The target is an HNH domain-containing protein from Betaproteobacteria. The site comprises a loop and the helix that follows it, and the binder is a nanobody, numbered sequentially along its chain. All structures and binding outcomes here are computed, not measured.

Target sequence: MTPEQFVKQFRWSLETFQVAREAQFRCVYCGHSFFDSVDAWTQFNVDHLRPGSAGERDERAENKVAACWTCNKLKSNFDPGEGVAEANRDDLIGIAKEFIEKARQVRNAKVVAMREASRKLI

Starting nanobody, the first template: QVQLQESGGGLVQPGGSLRLSCAASGFTISDYFMRWYRQAPGEEREFVAFINPSSSYTNYADSVKGRFTISRDNGKNTLYLQMNSLKPEDTAVYFCVAKSPESDDSWGQGTQVTVSS

In silico complex, binder last:
Amino acid sequence: MTPEQFVKQFRWSLETFQVAREAQFRCVYCGHSFFDSVDAWTQFNVDHLRPGSAGERDERAENKVAACWTCNKLKSNFDPGEGVAEANRDDLIGIAKEFIEKARQVRNAKVVAMREASRKLI
Amino acid sequence: QVQLQESGGGLVQPGGSLRLSCAASGFTISDYFMRWYRQAPGEEREFVAFINPSSSYTNYADSVKGRFTISRDNGKNTLYLQMNSLKPEDTAVYFCVAKSPESDDSWGQGTQVTVSS
């Protein structure tokens, strides 16, 4: 099946398909496949590696990665290349992965604390 | 309470060296994305250097690349900036900054570096 046949059959934009294909249809941050389930597919998103402000965001393909909504939300507006004009794409992904891992740990601790507190609600 | 305290600033001649320290208390420095910024009088804050928690990545502003080195000592809970080949344009107040996900940035009070003949 050609890329053109794939995007036509499944109603993808060619641009979005190329971003997802480069990531092997996995979240570049957590590695989960978007094809594992409906829930996994629902998580598919395109993340701007360096988010920038609206209207000044780098829209080039090298600034775009496939990421799940959970990782995108954990990354938030973190710019892994802040203050550096030119940065290696793989280095930026690695920095963002580490930020997301730390954010996940913080969020997990909060969820555990909220669960315990909810059992004591009056 | 999270606190950062810079030290090691001073007056130095062009071509000289200084090592800045940033001692952290109230948190473990190895869990944070650490930066140095600087600000000269009447100017905006300027990024200087970055190190990630695992110390696997560092980045520098073009103006200091090759002359400055960021590092940390997790055993002493301290961030460093080694500044070599100092120039008059490096004159500024230097701040260390700690970034953690889900939190506001934490800033030190700054240390003055003056490079003059």

## Step 1

Provided Arg35His + Phe50Trp + Ser54Thr is present, the binder's hold is predicted to loosen sharply. In the template, Arg35 forms a salt bridge with target Glu82, Phe50 rests on target Ile95, and Ser54 hydrogen-bonds to target Glu98. The variant has no reliable pose, and the three effects cannot be separated.

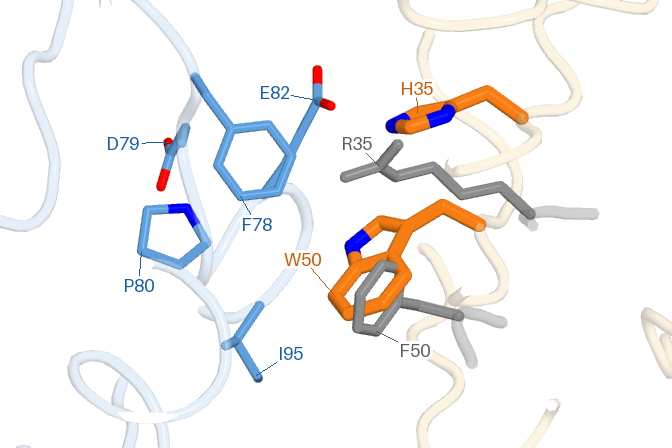
Arg35His + Phe50Trp near target Glu82 and Ile95, with old side chains gray, new ones orange and target residues blue. The close-ups each come from a single predicted structure, whose polar contacts are dashed; some don't hold up in repeat predictions, and the text doesn't count them.

## Step 2

With Ser30Ala + Ser54Leu + Pro101Ala in place, the modelled binder greatly underperforms the template. Ser30 has no steady contact to lose, but leucine lacks Ser54's hydroxyl, and alanine offers less surface than Pro101, which lies against target Phe99, Lys102 and Ala103. No dependable pose emerges.

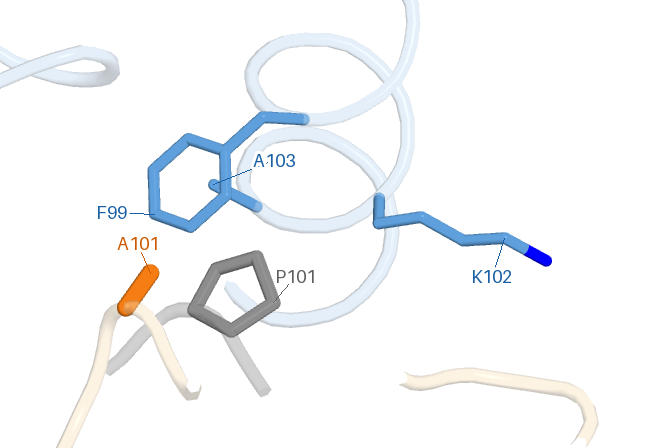
Pro101Ala beside target Phe99, Lys102 and Ala103.

## Step 3

When Phe33Ile + Pro53Lys + Tyr57Lys is modelled, the complex is strongly destabilized, and its geometry is uncertain. Phe33 normally covers target Phe78, Glu98 and Phe99, while Tyr57 covers target Asp91, Gly94 and Ile95. Both rings are lost, and replacing Pro53 may put a positive charge against target Lys102.

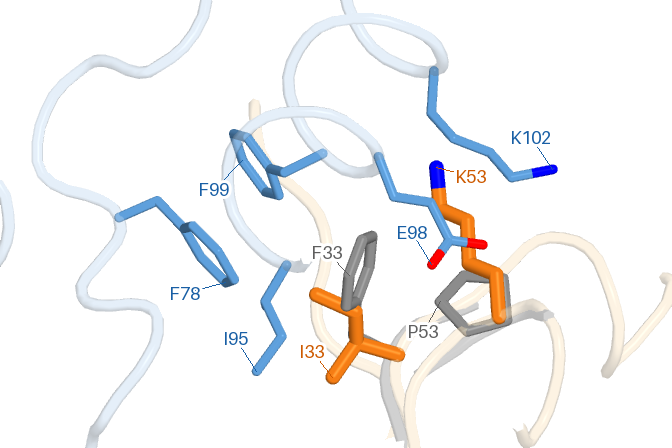
Phe33Ile + Pro53Lys, laid onto the earlier design's pose, near target Phe78, Glu98, Phe99 and Lys102.

## Step 4

Once Arg35Lys + Ser54His is introduced, predicted binding becomes much weaker, with no settled pose. Lysine keeps the charge facing target Glu82 but lacks arginine's forked hydrogen-bonding group. Charge alone may be insufficient, although the histidine near target Glu98 could also be responsible.

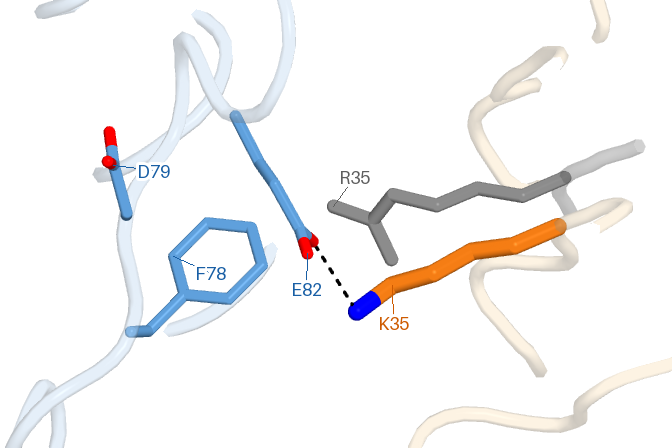
Arg35Lys near target Phe78, Asp79 and Glu82.

## Step 5

Carrying Phe33Lys + Arg35Ser + Tyr57Leu, the binder forms a far weaker computed interaction than the template. Serine cannot replace the salt bridge to target Glu82, and two aromatic rings leave the target helix. The variant cannot be placed reliably.

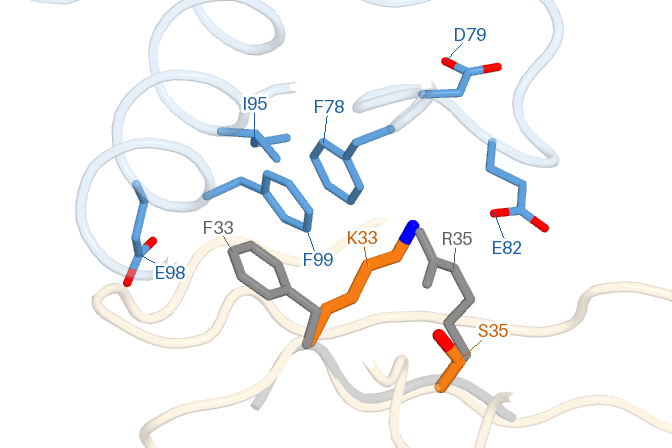
Phe33Lys + Arg35Ser, laid onto the earlier design's pose, near target Phe78, Glu82 and Phe99.

## Step 6

Provided Ser54Arg + Tyr57Leu is present, the binder's grip is expected to slacken greatly. Arginine might in principle pair with target Glu98, but no credible pose appears. Its bulk, or the loss of a flat ring over target Gly94, may outweigh any attraction.

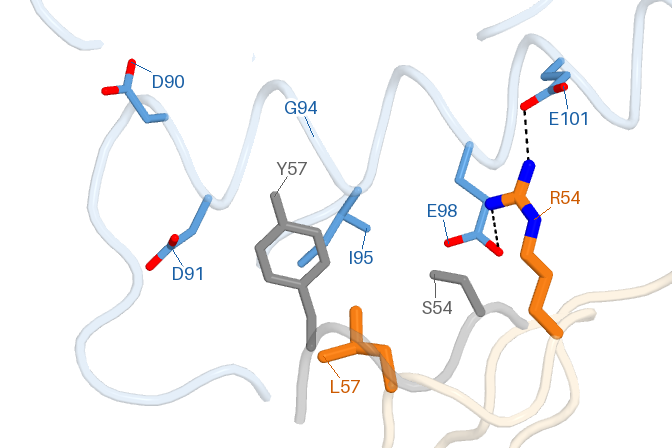
Ser54Arg + Tyr57Leu near target Asp91, Gly94, Ile95 and Glu98.

## Step 7

With Phe33Leu + Phe50Tyr + Tyr57Lys in place, predicted binding falls far below the template's, and the pose is unresolved. Position 33 loses its ring, while both nonpolar contacts from positions 50 and 57 to target Ile95 acquire polar groups, which may be costly to bury.

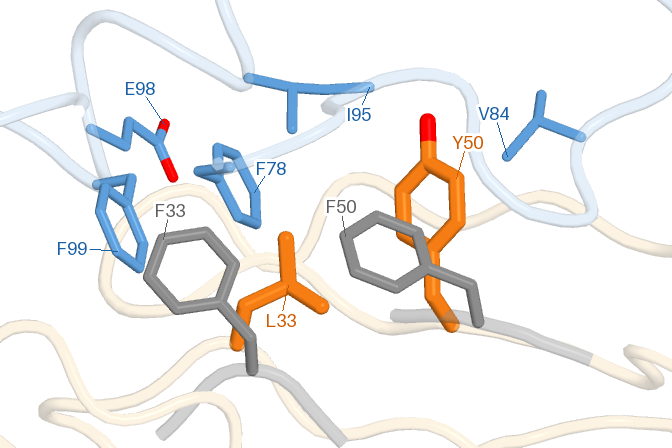
Phe33Leu + Phe50Tyr near target Phe78, Ile95 and Phe99.

## Step 8

When Tyr57Phe + Asn59Ile is modelled, the complex is stabilized, and this variant becomes the template. Phe57 retains the contacts with target Asp91, Gly94 and Ile95, so the hydroxyl seems dispensable. Ile59 meets target Val84 as asparagine did, but with a nonpolar side chain. The better hydrophobic match plausibly explains the gain, although binder Lys99 loses contact with target Phe99.

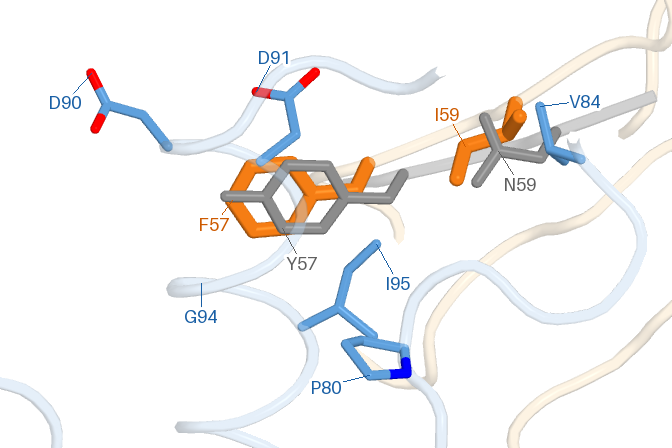
Tyr57Phe + Asn59Ile beside target Val84, Asp91, Gly94 and Ile95.

## Step 9

Once Asp31Gln + Ser54His is introduced, the nanobody is predicted to be a much weaker binder. Neutral glutamine cannot reproduce Asp31's salt bridge with target Lys102, and histidine replaces the small hydroxyl beside target Glu98. No trustworthy pose shows which matters more.

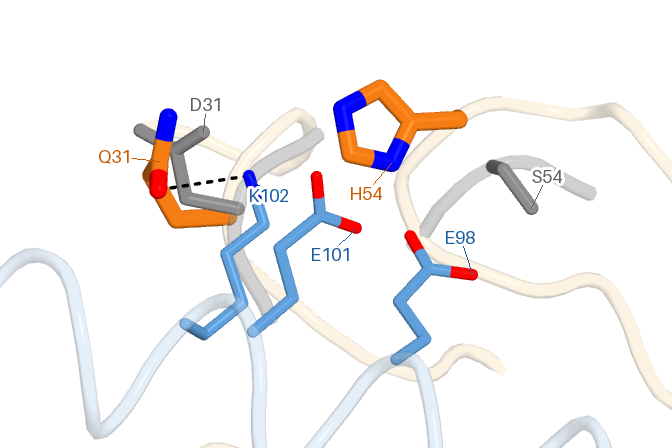
Asp31Gln + Ser54His near target Glu98, Glu101 and Lys102.

## Step 10

Carrying Ser30Ala + Asp31Thr + Phe33Leu, the binder interacts far more weakly in the model and finds no clear pose. Ser30 only grazes target Lys102. The likelier costs are the loss of Asp31's charge and of Phe33's ring, which in this template spans target Phe78, Ile95, Glu98 and Phe99.

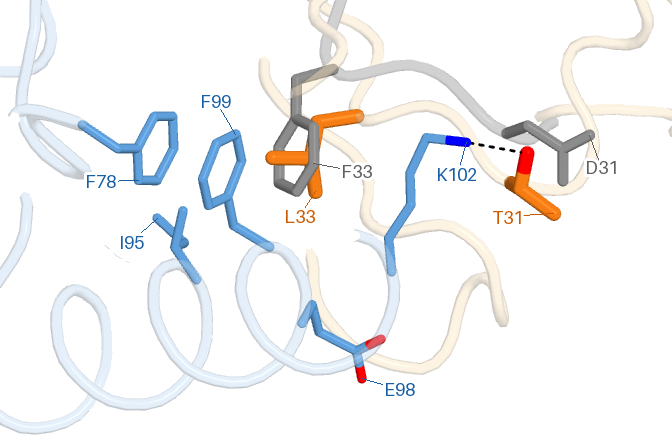
Asp31Thr + Phe33Leu near target Phe78, Phe99 and Lys102.

## Step 11

Provided Ser54Gly + Pro101Leu is present, the predicted hold loosens considerably. Gly54 keeps the backbone hydrogen bond to target Glu98 but loses the side-chain one. Leu101 touches target Phe99 and Lys102 but no longer Ala103, and binder Asp31 loses its salt bridge. Replacing the rigid proline may disturb the fit along the helix.

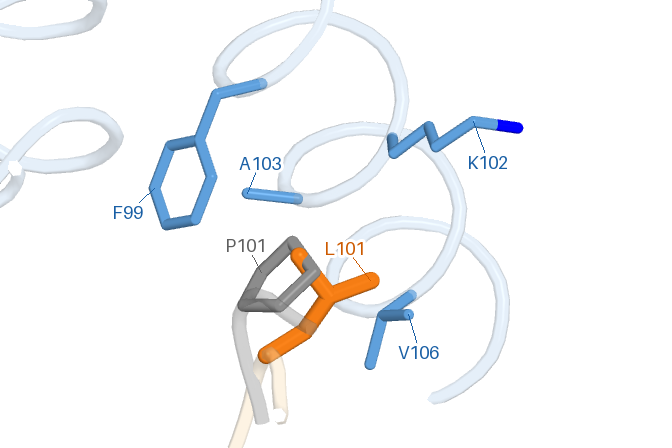
Pro101Leu beside target Phe99, Lys102 and Ala103.

## Step 12

With Ser30Lys + Asn52Thr + Ser103Thr in place, the modelled binder outbinds the template and replaces it. Thr52 preserves asparagine's hydrogen bond and packing with target Glu98 and also reaches target Ile95, probably through its methyl group. Neither Lys30 nor Thr103 makes steady contact, so Thr52 is a plausible but unisolated contributor. Binder Glu102 gains packing against target Arg107, while Phe33 loses target Phe78 and Ile95, and Pro53 loses target Glu98.

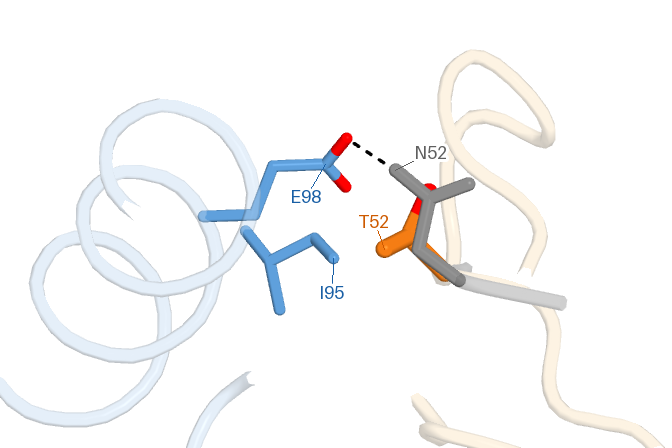
Asn52Thr beside target Ile95 and Glu98.

## Step 13

When Ile29Phe + Ile59Asn is modelled, the complex is greatly destabilized. Ile59 touches both Val84 and Ile95 of the template's target, whereas asparagine reaches only Val84, and binder Glu102 stops packing against target Arg107. This supports a nonpolar residue at 59, although Phe29, which has no steady target contact, could alter its own loop.

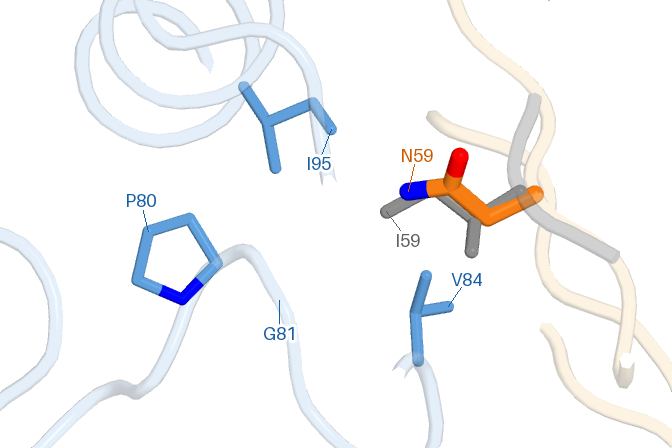
Ile59Asn near target Val84 and Ile95.

## Step 14

Once Phe33Tyr + Thr52Ile + Ser54Arg is introduced, computed binding becomes far weaker, without a dependable pose. Both hydroxyls serving target Glu98 disappear. Tyrosine also adds a polar tip to the ring that sits against target Glu98, Phe99 and Lys102.

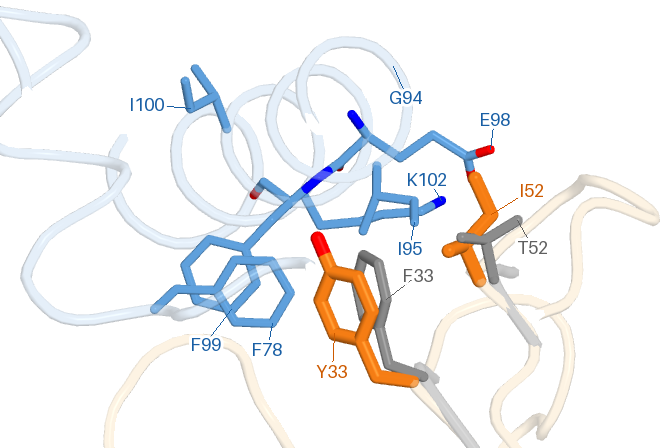
Phe33Tyr + Thr52Ile, laid onto the earlier design's pose, near target Ile95, Glu98 and Phe99.

## Step 15

Carrying Phe33Arg + Phe57Leu, the binder forms a much weaker predicted interaction, and its placement is uncertain. Arginine may be repelled by target Lys102, and leucine may cover target Gly94 and Ile95 less well than a flat ring.

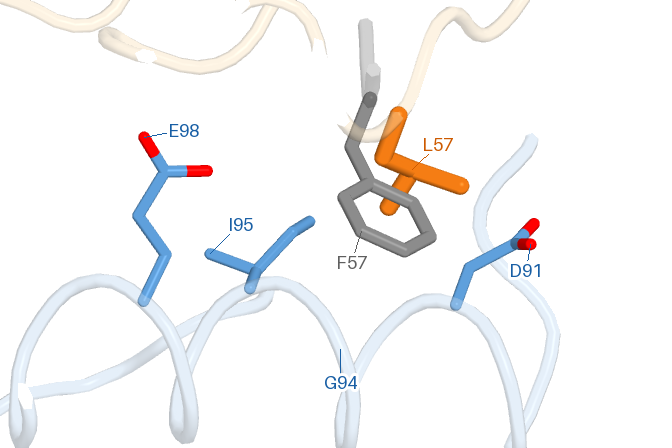
Phe57Leu near target Asp91, Gly94 and Ile95.

## Step 16

Provided Phe50Met + Ser54His is present, the binder's hold is expected to loosen. Met50 still touches target Ile95. His54 trades serine's side-chain hydrogen bond to target Glu98 for one to target Glu101, packs against both and keeps the backbone bond. Binder Asp31, Phe33 and Pro53 also gain contacts. Histidine can therefore fit here, and the contacts do not readily explain the decline.

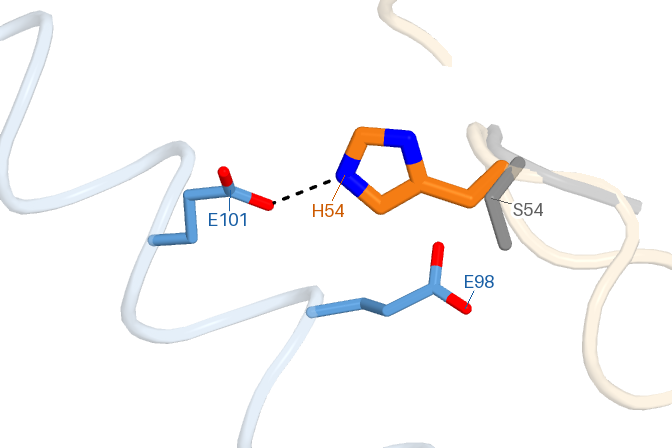
Ser54His beside target Glu98 and Glu101.

## Step 17

With Phe33Leu + Arg35His + Phe57Ile in place, the binder is predicted to fall far short of the template, and its pose shifts. Leu33 touches target Phe78 instead of the helix, and His35 only brushes target Glu82, without a salt bridge. Ile57 keeps the same partners as phenylalanine. Binder Tyr37 gains a hydrogen bond to the backbone of target Gly83, but Pro53, Ile59 and Glu102 each lose a helix contact.

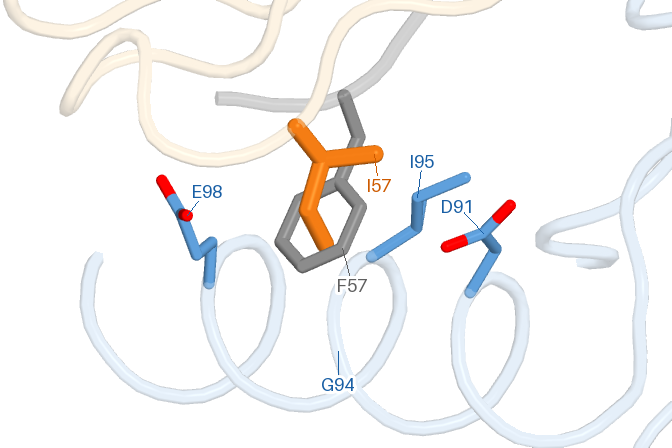
Phe57Ile beside target Asp91, Gly94 and Ile95.

## What the predictions favor

The best design is the template from step 12, carrying Ser30Lys + Asn52Thr + Tyr57Phe + Asn59Ile + Ser103Thr. It has a confidently modelled interface and far better predicted binding than the start.

Final sequence: QVQLQESGGGLVQPGGSLRLSCAASGFTIKDYFMRWYRQAPGEEREFVAFITPSSSFTIYADSVKGRFTISRDNGKNTLYLQMNSLKPEDTAVYFCVAKSPETDDSWGQGTQVTVSS

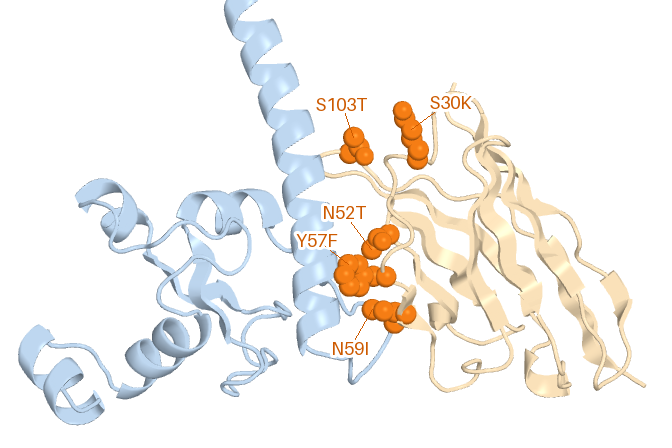
The final complex, with the target pale blue, the binder pale orange and side chains that differ from the start as orange spheres.

The predictions favor nonpolar cover for target Val84, Gly94 and Ile95, supplied by binder Phe47, Phe50, Phe57 and Ile59. Around target Phe99 and Lys102, they favor the ring of Phe33 and the compact prolines at 53 and 101. Target Glu98 suits small hydrogen-bonding side chains, Thr52 and Ser54. Complementary charges flank these contacts: binder Arg35, supported by Tyr37, pairs with target Glu82, Asp31 with target Lys102, and Glu102 with target Arg107.

The changes to avoid are removing the rings at 33 and 57, adding polar groups over target Ile95, breaking the salt bridges, and replacing Ser54 or Pro101. Because every substitution is tested in combination, these preferences remain inferences about individual positions.